A tryptophan on one of the target's helices sits in the path of both helices of a 72-residue minibinder, in a site that also includes an aspartate-rich loop. The target is a bacterial peptidase C45 hydrolase domain-containing protein. All structures and outcomes here are computed predictions, with nothing measured in an assay.

Target sequence: MSAIGFIEISGSPFDAGEALGRFGALAVHRHLVQSAAWRDVMQWRGTPLVAALSAHTQQRFPRIWAELQGLANGLEVPFDDVFLWNCRGDLWAASPDGCTTVQLPSVDGKRISHNEDGDPGFAGHCAIAACRIDGSPGFAAFVYPGSLPGHTFAVTDAGLAVTVNNLRVRQTEAGVPRMVLTRALLDARDLDAAVAVVRDNPRAGGFHLTLAHQASAPLLSVEYSAHGCSVQEITQPSLHANHAIHPPMRGFAQLVTDSSRSRQARGDRMLRDASEAGHAPEPLAILADTHDSSLPIYRADPADPDDENTLATADIVIRASHIEWDVYEQPGTPPRYRLINGHKPTHEAPQAGEQGRRERA

Starting binder: DEIEELLRKLFQAMRELQEARWEGRREIKRASSSGDGAGREEKQQKQQQLDQLFQQLMQQLQQLMQQLQQQQ

Co-folded model of the target and the binder:
Amino acid sequence: MSAIGFIEISGSPFDAGEALGRFGALAVHRHLVQSAAWRDVMQWRGTPLVAALSAHTQQRFPRIWAELQGLANGLEVPFDDVFLWNCRGDLWAASPDGCTTVQLPSVDGKRISHNEDGDPGFAGHCAIAACRIDGSPGFAAFVYPGSLPGHTFAVTDAGLAVTVNNLRVRQTEAGVPRMVLTRALLDARDLDAAVAVVRDNPRAGGFHLTLAHQASAPLLSVEYSAHGCSVQEITQPSLHANHAIHPPMRGFAQLVTDSSRSRQARGDRMLRDASEAGHAPEPLAILADTHDSSLPIYRADPADPDDENTLATADIVIRASHIEWDVYEQPGTPPRYRLINGHKPTHEAPQAGEQGRRERA
Amino acid sequence: DEIEELLRKLFQAMRELQEARWEGRREIKRASSSGDGAGREEKQQKQQQLDQLFQQLMQQLQQLMQQLQQQQ
């Protein structure tokens, strides 16, 4: 139950949502709706907060609203419940999912490497979705059953790379839901437009973003919440887990789990040790680290106390000419997928130790 | 104004309670993994009390929302 699927989706916003819904329906009905997280989120039905989140989404992002309508249709779940689930991080501080991201600046070949930690019950039920939605740039994104694309990791045909890390901010407002904003990021044509999505809209819950674009020099680290938006350039190898660390954001209340604290501290130490030894950082080795057996960076314990296991690892290299990226079921093994921007290549060049893999396809 | 202030206070209380409920479930999971059966059962009882209180506050919220609808 460890394979990451690959699905291709096209059409109107509603059509794309509906196809994504059909993909996720089994796992949503058999696992998600039975979860404590689902029950917690659904208790907020009909509240003024949810009505306001709904109004902002409809007013500012009608195309994404149509994607959500399609998603509910394909899932065979009431629209209000699907919308509310996609607002789960906008309701209160304790929201699911974790991440570890290694950020390596470069003049050409900026690199973003990312663990996506999620509900162990979704192992084998996630996919890369390659999407061609009418009127938008194409993209490929890691997708969870029941969720919009964009809140995990993605690369677009407009040359944008995005990774998203959960922040557990205590104060939220009735703004645009954070997962609607991250879906909207995938429509951005350049780095300034991507930043504007989170800077220039009212914000509800918060996320950390790592952003890079083929046509732009900076590698950006963004932390945002309802009350702040910090955009920082990454100028040295850096790591980001699931709590705000930018100085402008430190004054806002947040939950910091033991796991997020441990992963941040361990990753920072590994980057320092490499630098002191004069060695290039090894981001996949950092993302595979299990030195701390109780609070590891690579999370594989099905009884993890936060209900979070590493479900996918992405390794993204952003060049002026294109974005090459690999998707791993486990770092340290051969990648499951190799992509160029939002597409699988039509053929793959041989790699050392991979000569027989072509014949498996 | 007074209904709006009560709604704000109620939402804040519910958010604080939801955080406590979330932390309590994590504590129960940690107790189960370590095999601490007595500790786990004590935490489950506290969790039930938090869940009951949350439902009571949600009922109060629904009543206040009905009052706002009747005023419109």

That tryptophan is Trp44, and binder Phe11 and Phe54 initially rest against it. Along the binder's first helix, Arg15 reaches target Leu91 and Thr172, while Gln18, Arg21 and Arg25 gather around target Asp40. Farther on, binder Arg26 and Lys29 meet the acidic loop at Asp306 and Asp307. Each candidate is built from the best design so far, the incumbent, and compared with it.

## Candidate 1

If the binder is given Arg25→Gly + Lys29→Gln, it is predicted to bind worse. Arg25 forms a salt bridge with target Asp40, as Lys29 does with Asp307. Losing these charges is a plausible cause, but the candidate cannot be placed reliably, so its contacts are unknown.

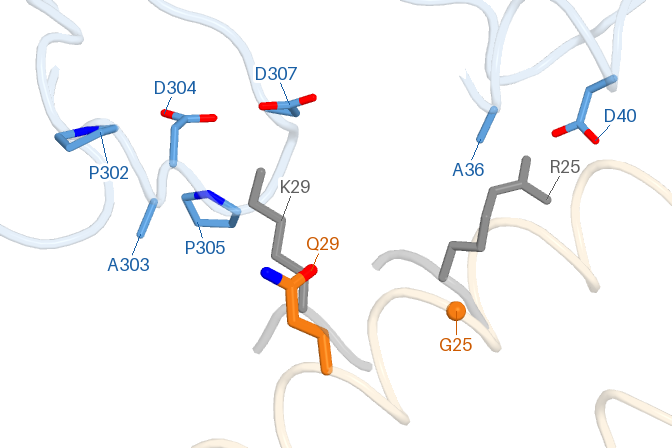
Arg25→Gly + Lys29→Gln, with old side chains gray, new ones orange, and target residues including Asp40 and Asp307 blue. Here and below, any dashes link polar atoms that lie close in one sampled model; the text counts only contacts that most of the models share.

## Candidate 2

Under Arg25→Val, predicted affinity goes down. No dependable pose emerges, but a short, neutral valine cannot reproduce arginine's pairing with target Asp40, and it is also less suited to a helix. The starting design remains the incumbent.

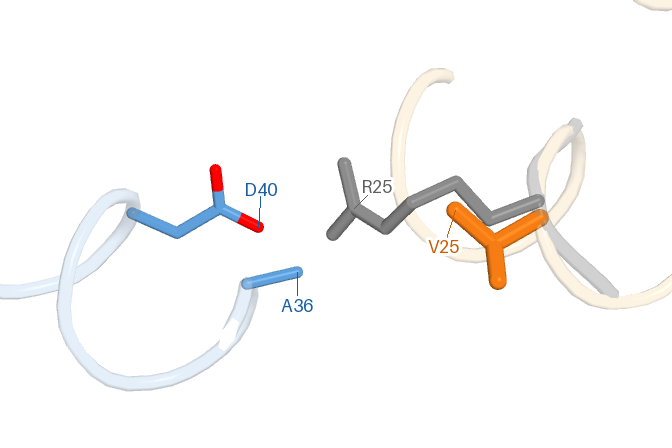
Arg25→Val beside target Ala36 and Asp40.

## Candidate 3

With the incumbent as the baseline, Gln47→Asn raises predicted affinity. Neither amide at this second-helix position keeps steady contact with the target, so the contacts do not explain the gain. Asn47 is carried forward.

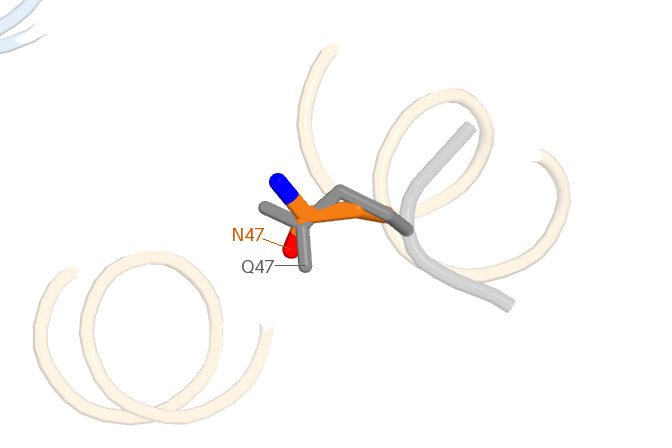
Gln47→Asn, with no target residue near enough to draw.

## Candidate 4

Relative to the incumbent, Arg26→Lys + Phe54→Trp strengthens the modelled association. Lysine preserves the salt bridge to target Asp306, and the larger ring at 54 still lies against target Gln43 and Trp44. Binder Gln18 gains hydrogen bonds to those same residues, while Phe11 leaves Trp44. Both changes are kept, although this comparison cannot divide the credit.

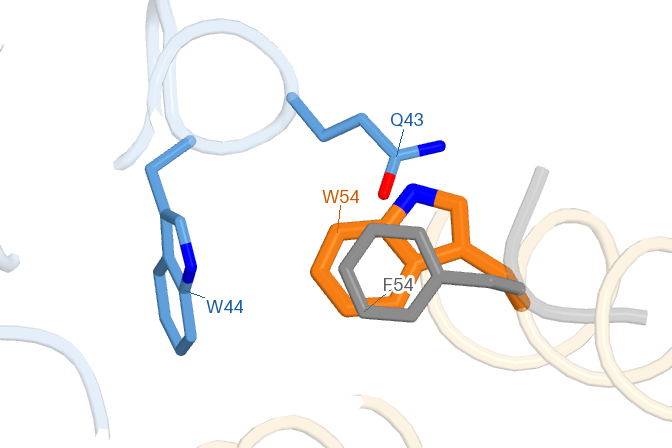
Phe54→Trp beside target Gln43 and Trp44.

## Candidate 5

The model says Gln18→Arg greatly weakens the interface. Glutamine hydrogen-bonds to target Gln43, Trp44 and the Asp40 backbone. Arginine still touches Trp44 and Trp92 but makes none of those bonds. Despite the nearby acid, this spot seems to suit a compact amide that can both donate and accept hydrogen bonds.

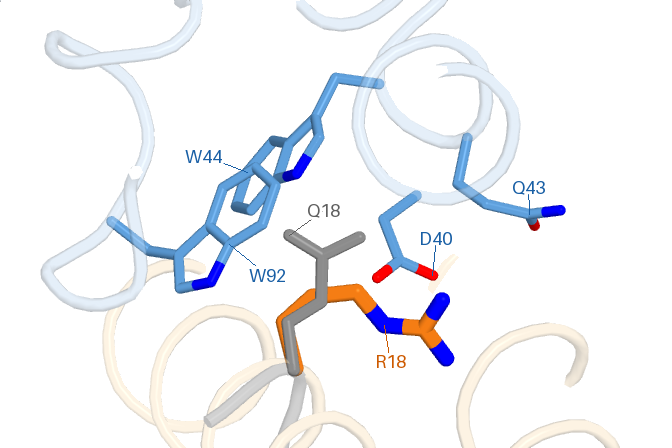
Gln18→Arg among target Asp40, Gln43, Trp44 and Trp92.

## Candidate 6

Given Leu7→Glu + Leu61→Gln, the binder is expected to bind far worse. Leu61, on the second helix, covers target Thr47 and Pro48, whereas Leu7 has no lasting target contact. Polar replacements could spoil that nonpolar patch or the binder's own packing; without a trustworthy pose, the cause stays open.

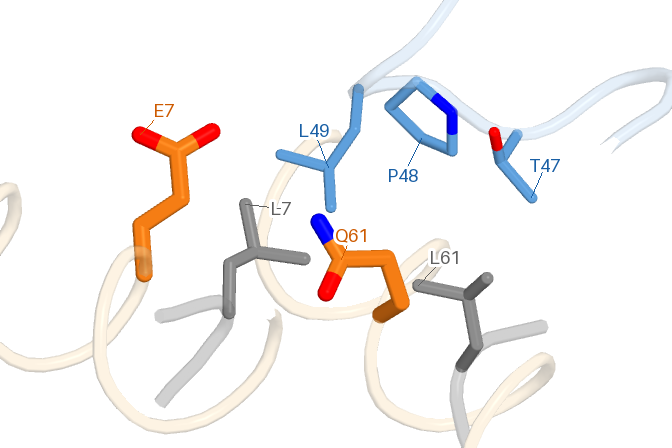
Leu7→Glu + Leu61→Gln with target Thr47, Pro48 and Leu49.

## Candidate 7

Under Ser33→Arg, computed affinity goes up. Serine has no steady partner on the target, and arginine only grazes Ala303. Because that alanine belongs to the acidic loop, longer-range charge attraction is a reasonable inference. Arg33 joins the incumbent.

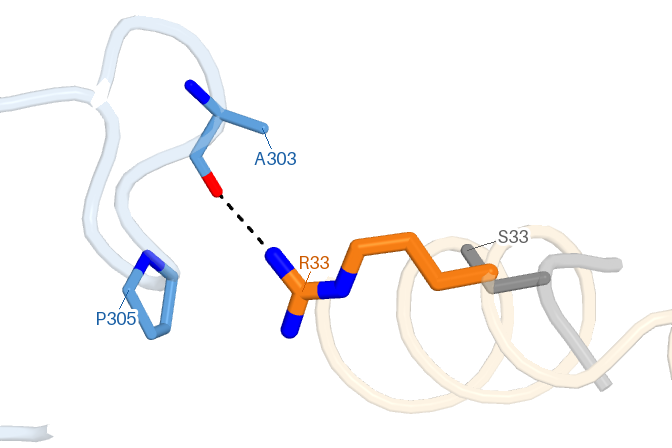
Ser33→Arg near target Ala303 and Pro305.

## Candidate 8

Against the incumbent baseline, Trp54→Phe lowers predicted affinity. Either ring contacts target Gln43 and Trp44, but with phenylalanine, binder Arg15 loses touch with Trp44 and Gln18 loses its bond to Gln43. In this background the larger ring may support the surrounding contacts, and Trp54 stays.

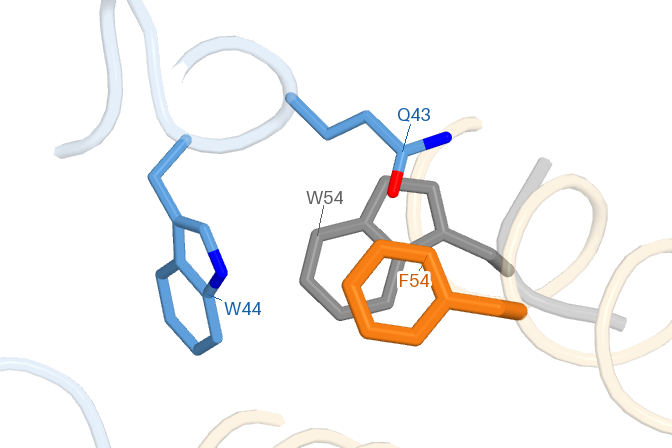
Trp54→Phe beside target Gln43 and Trp44.

## Candidate 9

Relative to the incumbent, Lys29→Tyr sharply weakens the predicted association. Tyrosine retains the hydrogen bond to the target's Asp304 backbone and leans on Pro305 and Asp307, but the salt bridge to Asp307 is gone. Binder Arg30 picks up target Asp306 without rescuing the design, which suggests that charge matters at position 29 itself.

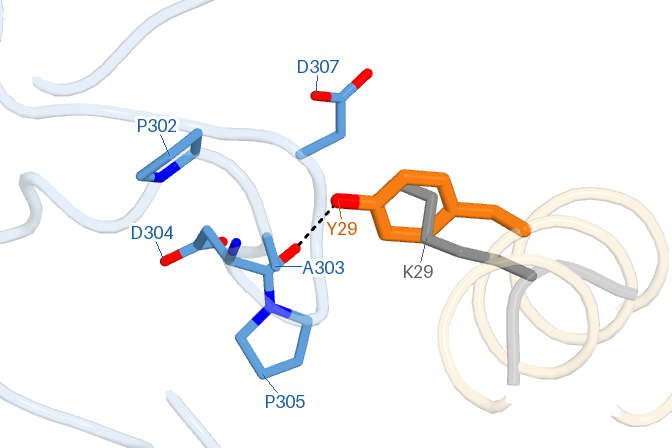
Lys29→Tyr beside target Asp304, Pro305 and Asp307.

## Candidate 10

In the model, Phe11→Leu + Met14→Ser weakens the interface severely. Phe11 rests on target Pro48 and Leu49, and Met14 on Trp44; their smaller replacements merely brush Trp44. Binder Gln18 also loses its bonds to target Gln43 and Trp44. Reduced nonpolar coverage probably contributes, though neither change is tested alone.

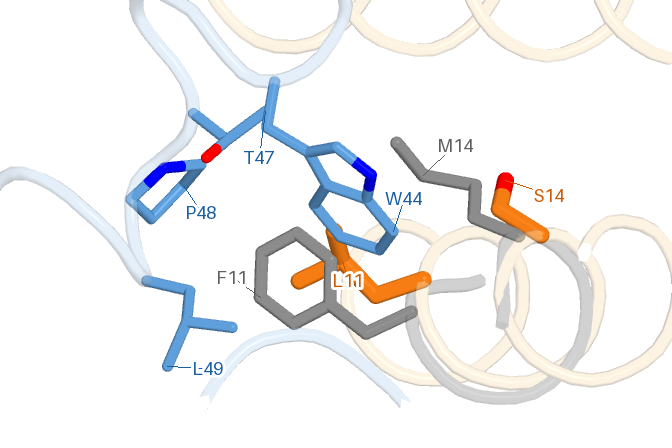
Phe11→Leu + Met14→Ser near target Trp44, Pro48 and Leu49.

## Candidate 11

If the binder receives Arg15→Trp, it is predicted to bind far worse. Arginine hydrogen-bonds to target Thr172 and the Leu91 backbone while lying against Trp44. Tryptophan touches all of these, plus Leu49, but forms neither bond. Added nonpolar contact apparently cannot replace the polar anchoring.

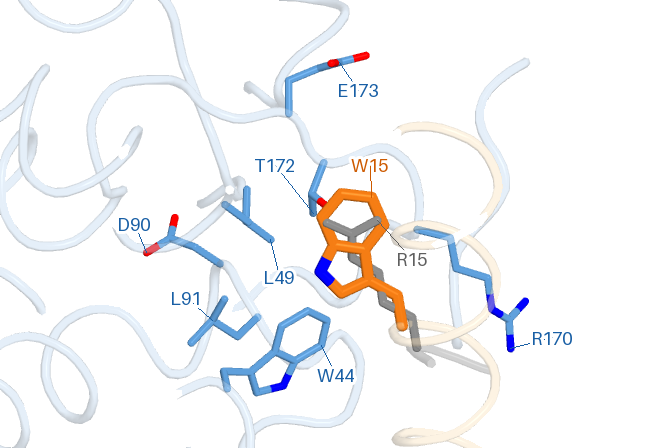
Arg15→Trp among target Trp44, Leu49, Leu91 and Thr172.

## Candidate 12

Under Arg15→Phe + Arg25→Tyr + Lys29→Phe, predicted affinity falls steeply. Aromatic rings replace the cationic groups that engage target Leu91, Thr172, Asp40 and Asp307. The model finds no reliable arrangement, so individual effects are unknown, but the result agrees with earlier losses at these positions.

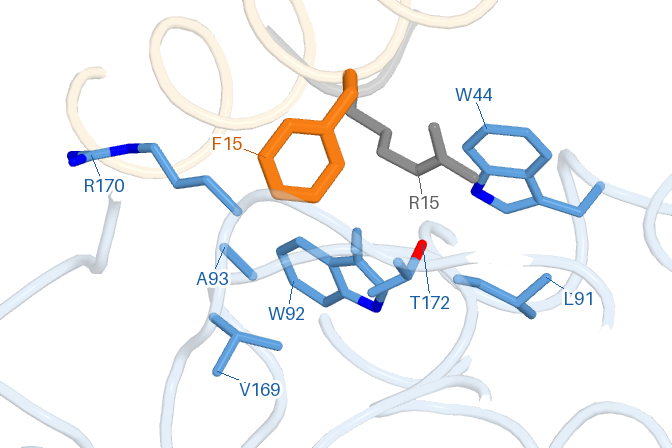
Arg15→Phe, laid onto the earlier design's pose, near target Trp44, Leu91 and Thr172.

## Candidate 13

Taking the incumbent as the baseline, Phe11→Met + Asp51→Gln + Trp54→Phe raises computed affinity. Met11 keeps contact with target Pro48, and Phe54 with Gln43 and Trp44. Gln51 hydrogen-bonds to Gln43, where aspartate had no steady contact, and binder Arg33 gains a salt bridge to target Asp301.

Trp54→Phe alone is unfavorable in candidate 8, so one or both of its companions evidently compensate, perhaps through the new bond or the removal of a negative charge. All three changes are carried forward.

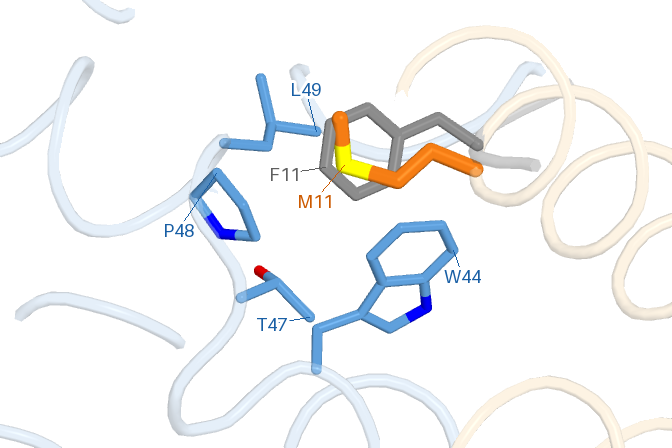
Phe11→Met near target Trp44, Thr47, Pro48 and Leu49.

## Candidate 14

Relative to the incumbent, Glu19→Arg leaves the modelled association about the same. Glutamate's salt bridge to target Arg170 gives way to contact with Trp92 and Arg170, bringing like charges together. Binder Glu16 takes over the bridge, which may explain why the reversal is tolerated. The incumbent keeps Glu19.

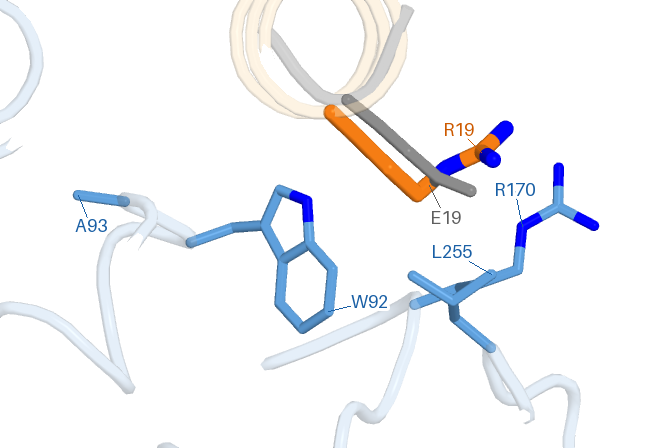
Glu19→Arg near target Trp92, Arg170 and Leu255.

## Candidate 15

The model says Arg15→His greatly weakens the interface. Histidine still touches target Trp44 and bonds to the Leu91 backbone, but loses the Thr172 bond and the packing against Leu91 and Trp92. It seems too short to span everything arginine reaches.

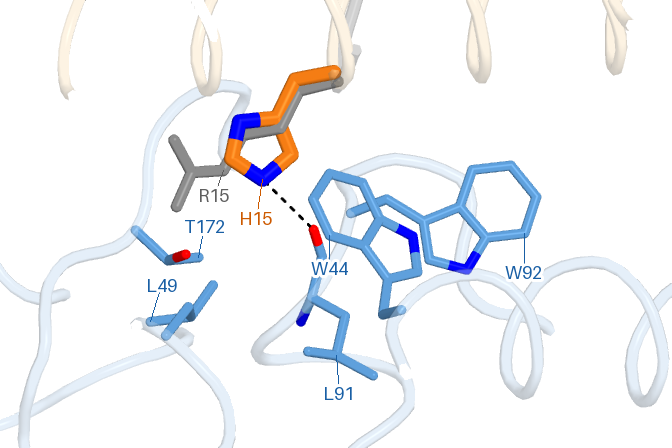
Arg15→His among target Trp44, Leu91, Trp92 and Thr172.

## Candidate 16

Given Gln18→His, the binder is expected to bind far worse. Histidine trades the hydrogen bond to the target's Asp40 backbone for bonds to Trp92 and the Ala94 backbone, and binder Gln51 lets go of target Gln43. As with arginine here, losing bonds to the target helix may be the cost, and new bonds elsewhere do not repay it.

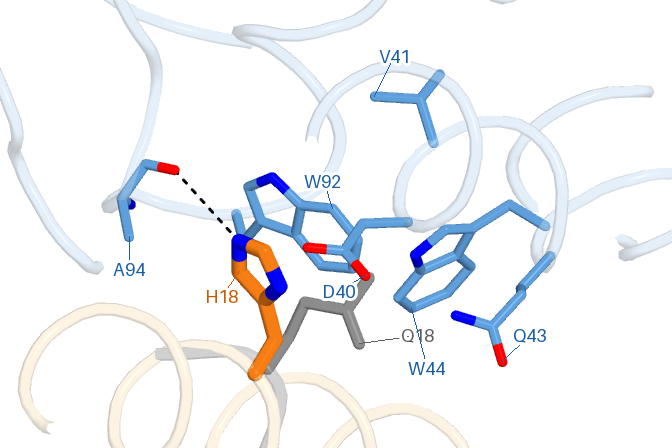
Gln18→His among target Asp40, Gln43, Trp92 and Ala94.

## Candidate 17

Under Arg15→His + Arg25→Gln + Lys26→Glu, predicted affinity goes down. His15 only rests on target Thr172, Gln25 loses hold of Ala36 and Asp40, and Glu26 replaces a salt bridge with likely repulsion near target Asp258 and Asp306. The contacts do not explain why the drop is smaller than for Arg15→His alone.

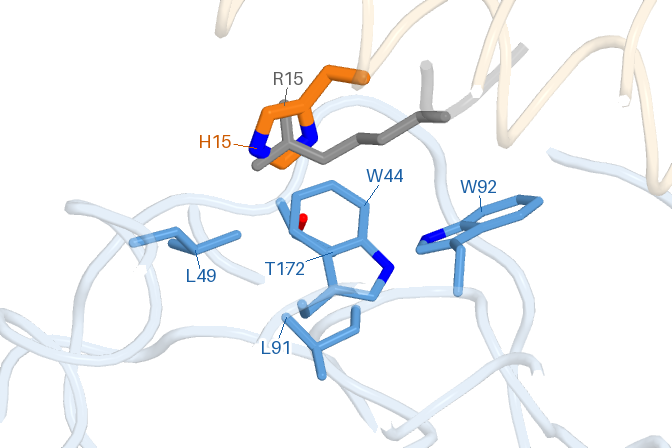
Arg15→His near target Trp44, Leu91, Trp92 and Thr172.

## The final design

Candidate 13 is the overall best and is predicted to bind far better than the start. It carries Phe11→Met + Arg26→Lys + Ser33→Arg + Gln47→Asn + Asp51→Gln, with position 54 back at phenylalanine.

Final binder: DEIEELLRKLMQAMRELQEARWEGRKEIKRASRSGDGAGREEKQQKNQQLQQLFQQLMQQLQQLMQQLQQQQ

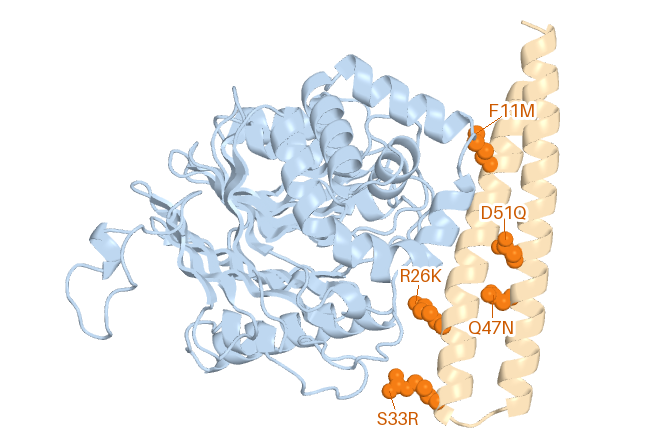
The final complex, with the target pale blue, the binder pale orange, and side chains that differ from the start as orange spheres.

## What the target wants

The predictions favor a first helix with precisely fitted polar anchors: arginine at 15 to reach target Leu91 and Thr172, and glutamine at 18 to bond to the helix bearing Asp40. They also favor positive side chains facing the target's acids, with binder 21 and 25 at Asp40, and 26, 29 and 33 at Asp306, Asp307 and Asp301. Charge at binder position 19 appears more negotiable.

Around these anchors, the favored design supplies sizeable nonpolar side chains. Binder 11, 14, 58, 61 and 65 cover target Trp44, Thr47 and Pro48, while binder Trp22, never varied, lies against Ala94 and Leu255. Position 54 holds an aromatic ring, with tryptophan preferred in the only isolated comparison, and glutamines at 51 and 55 bond to target Gln43.

The predictions argue against aromatic replacements at binder 15, 18 or 29, arginine at 18, and removing the charge at 25. On the less direct evidence of combined changes, they also discourage shrinking the nonpolar patch, making it polar, or pointing an acid at the acidic loop.